# Antibody substitutions at the surface of ThiS

The target is the sulfur carrier protein ThiS: MSIQANSTQATSTQTGSTQIRLNGDPHTLTAGHTVADLVEQLGLSGRRIAVEINEEIVPRSQHADTRLVDGDHVEVVHAIGGG

The starting antibody Fv, with heavy (HC) and light (LC) variable domains each numbered sequentially, is: VH: QVQLQQSGAELVKPGASVKLSCTPSGFSITDAHIQWVKQRPEQGLEWIGRINPSYGIIKYDPKFQGKATITADTSSNTAYLQLSSLTSEDTAVYYCASGEYVHLRNYAMRYWGQGTTVTVSS VL: DIEMTQSPSSLGVSVGEKVTMSCKSSQNLFLSDINLNFLAWYQQKPGQSPKLLIYWASFRDSGVPDRFTGTGSGTDFTLTISSVKAEDLAVYYCQQYLTTPYTFGAGTKLELK

Computed backbone of the complex, before any changes:
Amino acid sequence: MSIQANSTQATSTQTGSTQIRLNGDPHTLTAGHTVADLVEQLGLSGRRIAVEINEEIVPRSQHADTRLVDGDHVEVVHAIGGG
Amino acid sequence: QVQLQQSGAELVKPGASVKLSCTPSGFSITDAHIQWVKQRPEQGLEWIGRINPSYGIIKYDPKFQGKATITADTSSNTAYLQLSSLTSEDTAVYYCASGEYVHLRNYAMRYWGQGTTVTVSS
Amino acid sequence: DIEMTQSPSSLGVSVGEKVTMSCKSSQNLFLSDINLNFLAWYQQKPGQSPKLLIYWASFRDSGVPDRFTGTGSGTDFTLTISSVKAEDLAVYYCQQYLTTPYTFGAGTKLELK
Repeated sequence: MSIQANSTQATSTQTGSTQIRLNGDPHTLTAGHTVADLVEQLGLSGRRIAVEINEEIVPRSQHADTRLVDGDHVEVVHAIGGG
Repeated sequence: QVQLQQSGAELVKPGASVKLSCTPSGFSITDAHIQWVKQRPEQGLEWIGRINPSYGIIKYDPKFQGKATITADTSSNTAYLQLSSLTSEDTAVYYCASGEYVHLRNYAMRYWGQGTTVTVSS
Repeated sequence: DIEMTQSPSSLGVSVGEKVTMSCKSSQNLFLSDINLNFLAWYQQKPGQSPKLLIYWASFRDSGVPDRFTGTGSGTDFTLTISSVKAEDLAVYYCQQYLTTPYTFGAGTKLELK
């Protein structure tokens, strides 16, 4: 009995990344990254920040469950000082 | 000095459409959000929507979906509000408003245009 | 949608009196992530465009006199005028700007006796 081992699937290094805008600037993430991953990458875990995706607030309780996708406009808003 | 200059008064018939303009001076619309507010005679304020011209992101109050179309032309530094299928309920003053660029996403409306009166009459 | 309820709908006062007016939201406007309340107060004098008075519930906009004070958090907010002047004749609106659609209260009309 011949068994066809199909362990190779189309995995693209190009599709392994996500392109967003972060505070107006181009930013590249690993595909599948969440808001929580982005916040950690920026060194802002535990800081007083708010995150918006496409001009809607993503509360901290949702950061781990919110994935970023190509074309997202992400704003990280720092507490206090207005502006 | 920041000002928002709005287009002149409109007297229109039911069923027509009208396109109102809002041109800031003192800043580029790509640096801000332009918001639109309706005020019927002797009534309060109703938020219609806003546009971020830099990102092309537009938000509407669902009550104005299909009635209002918000656009911007960055080359002329002008935002527009188009109102379609006009009825007497659309008779109002229409304001545009904006803040300056906002690092904390402060959407409070610091600058207001003078308002454009739209009168829909049969 | 977040409903904004203002009270009273109107009130009459004398020059020099302290005035308070209430704004209540149907949902919490406090975002603990950055410790801000997404509430603004506007003044509209007869025949004029609205003017921003207060943002983030308690921050006076540039040029707004010290007699105007915004207080409150969460769902209950108050605008206070410590000593009313004749030029304060206006309708005062609160507005939430936490989530779209942004919504205004119906206004409190301040009338001088």

All structures, and all verdicts on whether binding improves, weakens or holds, are computed rather than measured.

## CDR-H2 and its surroundings

Problem: What does HC Lys59→Asn do to the starting design?

Solution: Predicted affinity falls. The lysine forms a salt bridge with target Glu56, hydrogen-bonds to the Asn54 backbone and lies against Glu55. Asparagine, shorter and uncharged, only grazes this acidic loop. The starting design remains the running best.

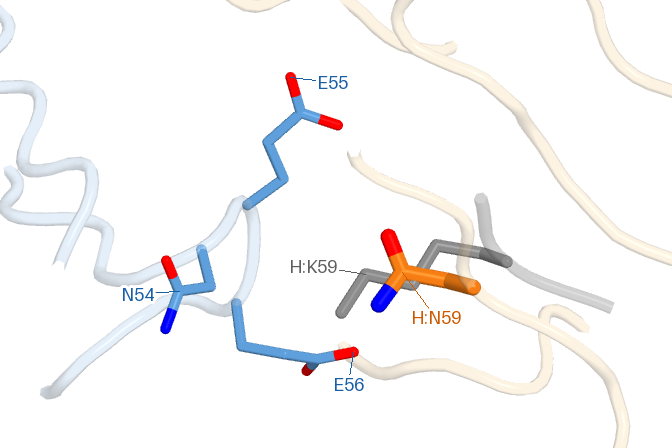
HC Lys59→Asn beside target Asn54, Glu55 and Glu56, with the old side chain gray, the new one orange and target residues blue. Here and below, any dashes link polar atoms that lie close in one sampled model; a bond that most other predictions lack is treated as absent in the text.

Problem: How does a mutant with HC His33→Asp, Tyr55→Arg and Leu104→Ala compare?

Solution: It is a poorer predicted binder. HC Arg55 gains a salt bridge to target Glu75 but loses tyrosine's hold on Gly24, and HC position 104 stays marginal. HC Asp33 replaces a hydrogen bond to target Glu55 with a nearby like charge, a plausible but unisolated cost.

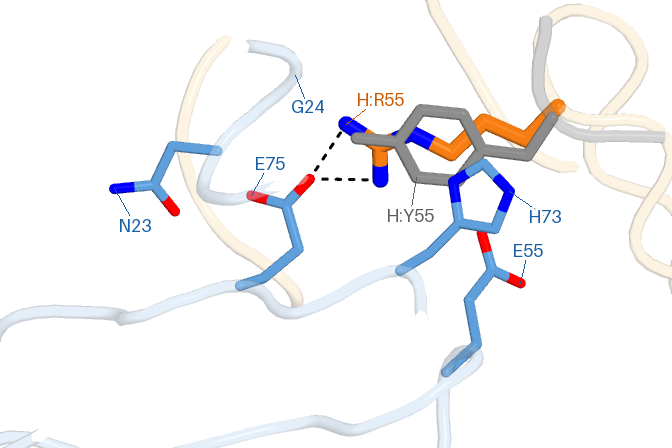
HC Tyr55→Arg near target Gly24, His73 and Glu75.

## CDR-H3 and the target's strands

Problem: What follows from HC Tyr101→Ile, His103→Asn and Arg105→Ile?

Solution: The set is predicted to stabilize the complex and becomes the running best. HC Ile105 gives up arginine's salt bridge with target Glu52 but still touches Glu52 and Val77 and adds Ile57, while HC Tyr107 settles against Glu52. A branched hydrocarbon may suit this partly nonpolar patch. HC positions 101 and 103 make little or no contact, though their contribution cannot be excluded.

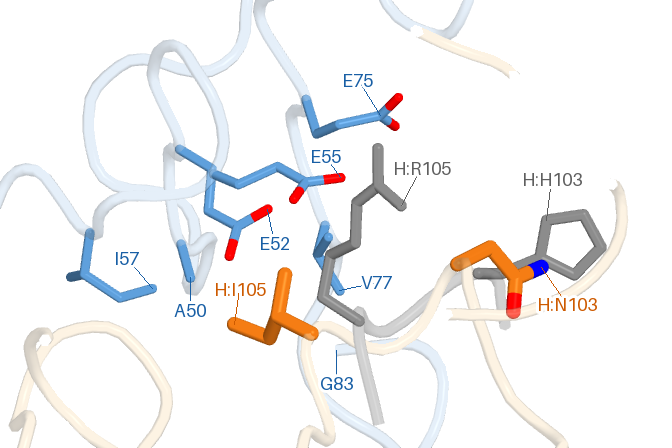
HC Arg105→Ile and His103→Asn with target Glu52, Ile57 and Val77.

Problem: Does combining HC Tyr55→Lys, HC Leu104→Pro and LC Leu31→Trp help?

Solution: No, predicted affinity drops. HC Lys55 pairs with target Glu75, HC Pro104 makes new contact with Glu75 and Val77, and LC Trp31 keeps Ile57 while exchanging Pro59 for Ala50. These contacts do not explain the decline.

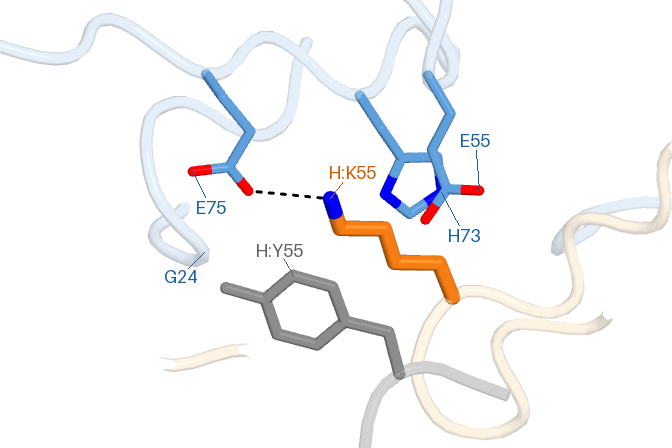
HC Tyr55→Lys near target His73 and Glu75.

## CDR-H2 and CDR-L1

Problem: What happens with HC Tyr55→Arg, HC Ile57→Leu and LC Asp33→Ile?

Solution: The mutant is a far poorer predicted binder, and its position on ThiS cannot be modelled reliably. In the running best, HC Tyr55 and Ile57 meet target His73, and LC Asp33 hydrogen-bonds to the backbones of target Ile49 and Arg60. Disturbing these separate footholds together may be too much.

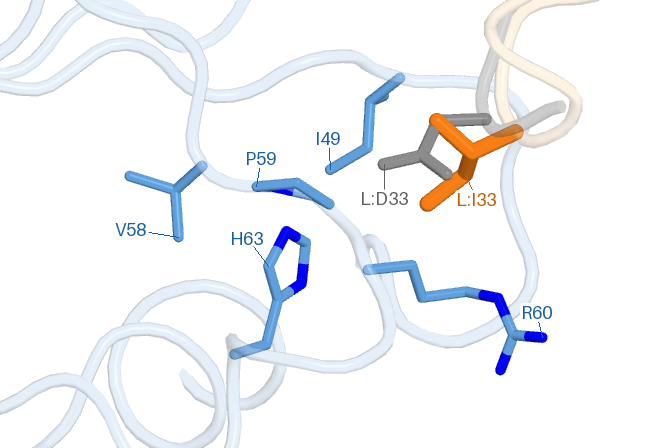
LC Asp33→Ile in the region of target Ile49 and Arg60.

Problem: How do HC Tyr55→Asn, HC Lys59→Pro and LC Phe38→Ile fare?

Solution: Predicted affinity falls sharply. HC Asn55 hydrogen-bonds to target Glu55 instead of Glu75. HC Pro59 abandons the Asn54–Glu56 loop, and the smaller LC Ile38 no longer reaches target Ile57. The loss of the lysine echoes the first mutant, but blame cannot be apportioned.

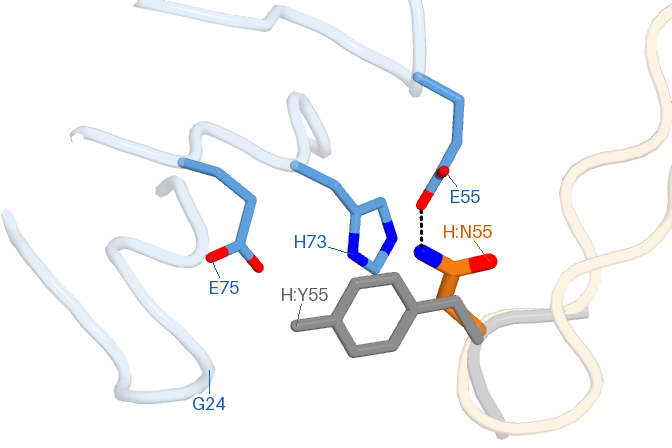
HC Tyr55→Asn among target Glu55, His73 and Glu75.

Problem: What is the effect of HC Tyr55→Arg, Ile57→Tyr and Tyr107→Arg?

Solution: They are predicted to destabilize the complex. HC Arg55 and Arg107 form salt bridges with target Glu75 and Glu52 respectively, and HC Tyr57 adds hydrogen bonds to Asn54 and His73. However, the packing of the replaced tyrosines disappears, and HC Lys59 loses target Asn54 and Glu55. The new polar contacts apparently fail to compensate.

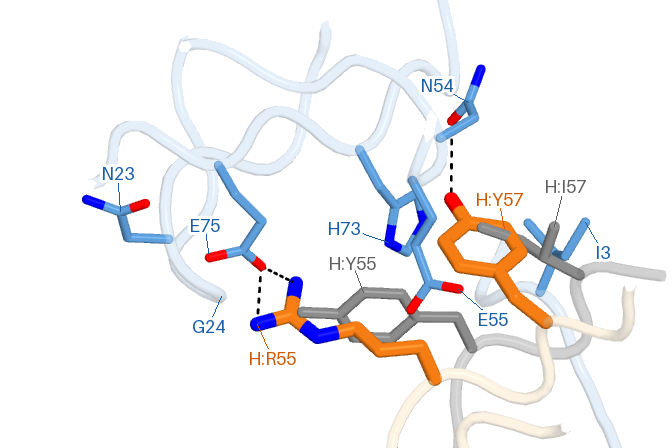
HC Ile57→Tyr and Tyr55→Arg near target Asn54, His73 and Glu75.

Problem: What does HC Tyr55→Gln do alone?

Solution: Predicted affinity is essentially unchanged, so the running best stands. Glutamine still rests on target His73 and hydrogen-bonds to it in place of Glu75. An aromatic ring seems dispensable here.

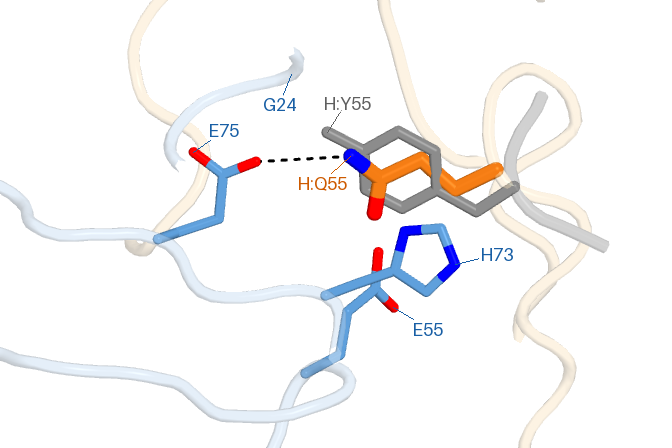
HC Tyr55→Gln beside target His73 and Glu75.

## CDR-H3 and CDR-L1

Problem: Where do HC Val102→Tyr, HC Tyr107→His and LC Asn35→Glu leave the design?

Solution: It becomes a poorer predicted binder. LC Glu35 gains a salt bridge with target Arg48, and HC position 102 remains out of steady contact. HC His107 scarcely reaches target Glu52, so losing tyrosine's hydrogen bond and packing may outweigh the gain.

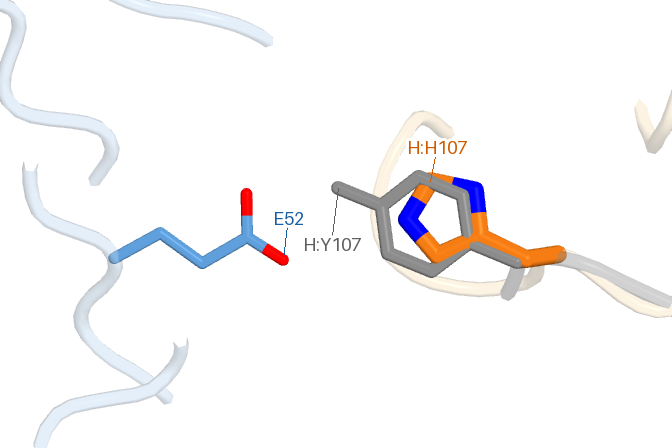
HC Tyr107→His near target Glu52, with the old binder laid onto the new pose.

Problem: What comes of HC Lys59→Arg, Ile105→Phe and Tyr107→Glu?

Solution: The complex is predicted to be strongly destabilized. HC Arg59 keeps lysine's polar contacts but not its packing, and HC Phe105 trades target Ile57 for Ala50. HC Glu107 makes no lasting contact, plausibly because target Glu52 repels it.

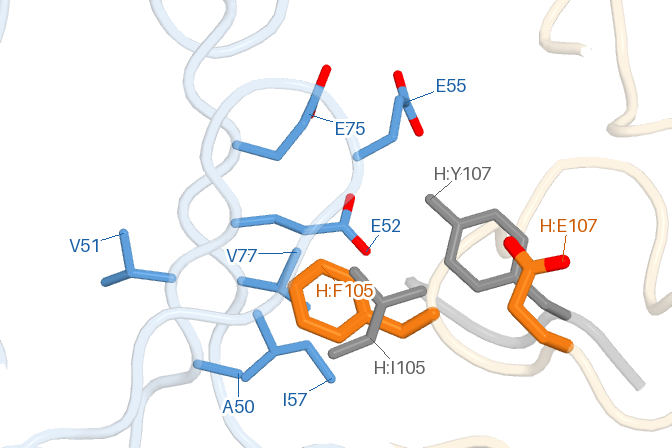
HC Ile105→Phe and Tyr107→Glu with target Ala50, Glu52, Ile57 and Val77.

Problem: How does the single substitution LC Asp33→Phe perform?

Solution: Predicted affinity falls steeply. Phenylalanine lies against target Ile49, Ala50 and Arg60, but the hydrogen bonds to the Ile49 and Arg60 backbones vanish. The Ile49 bond used the binder's own backbone, suggesting that a bulky nonpolar side chain also shifts the loop. The earlier LC Ile33 mutant fits this reading.

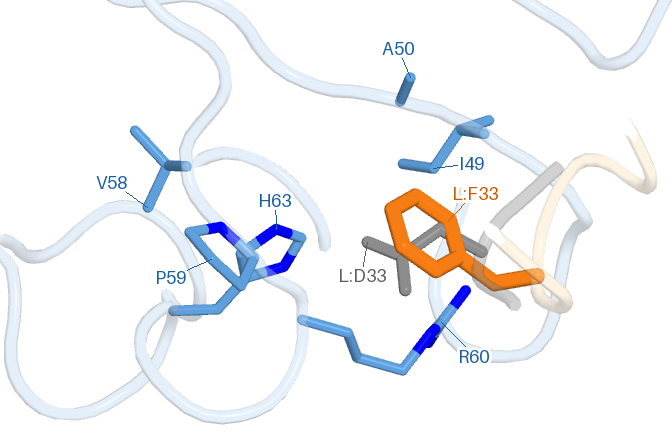
LC Asp33→Phe beside target Ile49, Ala50 and Arg60.

## Around target Glu75, Glu52 and Arg60

Problem: What does HC Tyr55→Lys do by itself?

Solution: It gives a better predicted binder, now the running best. Lysine stays against target His73 and turns the hydrogen bond with Glu75 into a salt bridge. Since neutral glutamine made no real difference, the charge probably helps. Arginine could also form this bridge, but appeared only alongside other substitutions.

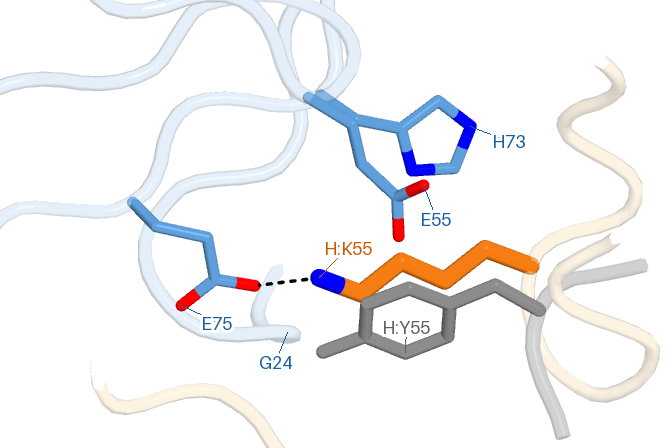
HC Tyr55→Lys with target His73 and Glu75.

Problem: What about adding HC Leu104→Pro, LC Thr99→Gln and LC Tyr102→Leu?

Solution: Predicted affinity rises, and all three are carried forward. HC Leu104 only brushed target Val77, whereas proline fits against Glu75 and Val77 and may stiffen the loop. HC Tyr107 gains contact with target Glu55, while the LC substitutions have little or no contact. With HC Lys55 and Pro104 both accommodated here, LC Trp31 becomes the likely liability in the fourth mutant.

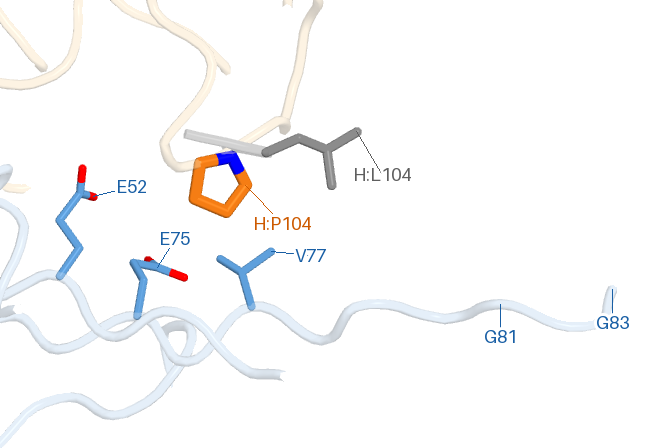
HC Leu104→Pro near target Glu75 and Val77.

Problem: How does a mutant carrying HC Tyr107→Lys, LC Asp33→Asn and LC Leu98→Ile compare?

Solution: It is a poorer predicted binder. HC Lys107 forms salt bridges with target Glu52 and Glu55 but lacks the ring's packing. LC Asn33 still hydrogen-bonds to target Ile49 and Arg60, though the backbone-to-backbone pairing is gone, and LC Ile98 nearly loses target Ile57. Any of these losses could matter.

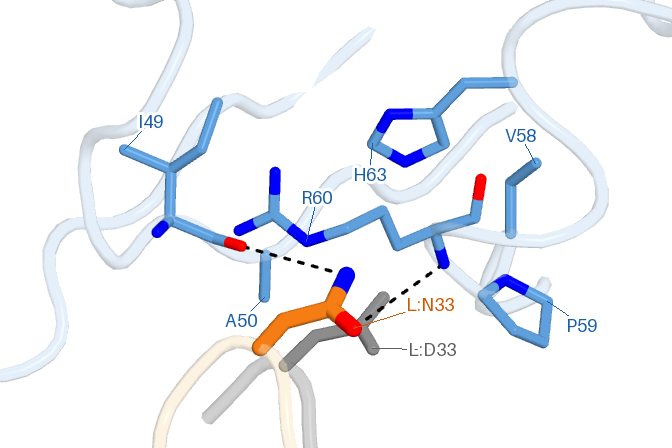
LC Asp33→Asn beside target Ile49 and Arg60.

Problem: What results from HC Tyr107→Arg, LC Asp33→Asn and LC Asn35→Thr?

Solution: Predicted affinity falls a long way. HC Arg107 pairs with target Glu52, and LC Thr35 hydrogen-bonds to Arg48. Yet LC Asn33 loses the backbone pairing with target Ile49 and the bond to Arg60. HC Lys55 also loses its backbone bond to target His73, and HC Pro104 leaves Glu75, suggesting a wider shift in fit.

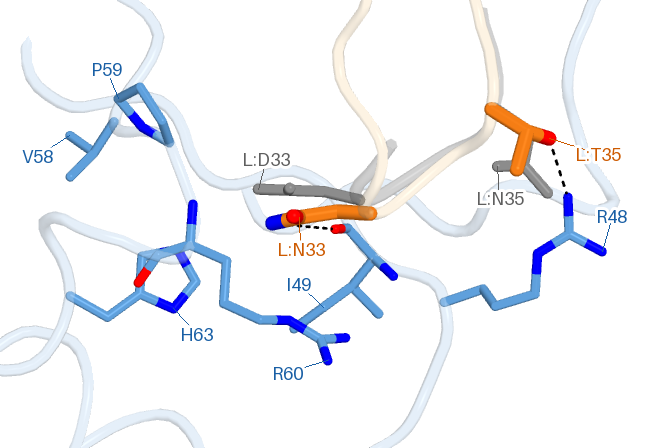
LC Asp33→Asn and Asn35→Thr near target Arg48, Ile49 and Arg60.

## The whole interface

The best design carries HC Tyr55→Lys, Tyr101→Ile, His103→Asn, Leu104→Pro and Arg105→Ile, with LC Thr99→Gln and Tyr102→Leu. It is a far better predicted binder than the start, with a confidently modelled interface.

Its sequence is: VH: QVQLQQSGAELVKPGASVKLSCTPSGFSITDAHIQWVKQRPEQGLEWIGRINPSKGIIKYDPKFQGKATITADTSSNTAYLQLSSLTSEDTAVYYCASGEIVNPINYAMRYWGQGTTVTVSS VL: DIEMTQSPSSLGVSVGEKVTMSCKSSQNLFLSDINLNFLAWYQQKPGQSPKLLIYWASFRDSGVPDRFTGTGSGTDFTLTISSVKAEDLAVYYCQQYLQTPLTFGAGTKLELK

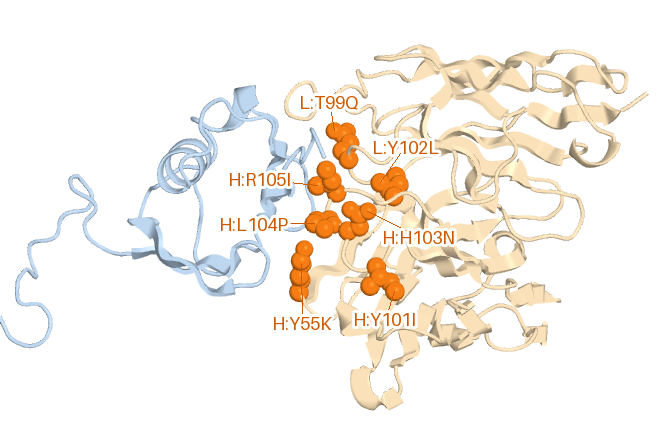
The final complex, with ThiS pale blue, the binder pale orange and side chains that differ from the start as orange spheres.

The predictions favor long, positive side chains in CDR-H2: HC Lys55 for target Glu75 and HC Lys59 for Glu56, each supported by a single substitution. HC Arg50 and Asn52, never varied, hold target Glu55. Around target Ile57 and Val77, they favor nonpolar packing from HC Pro104 and Ile105 and LC Leu31, Phe38 and Leu98, though these were tested only in combinations.

At target Glu52, the preferred partner appears to be HC Tyr107, which both packs and hydrogen-bonds. Every mutant replacing it was a poorer predicted binder, even with a new salt bridge, although each carried other substitutions. At target Ile49 and Arg60, the predictions favor the small, polar LC Asp33 and its bonds to the backbone.

They argue against bulky nonpolar groups at LC 33, short side chains at HC 59, acids facing the target's glutamates and, more tentatively, tryptophan at LC 31.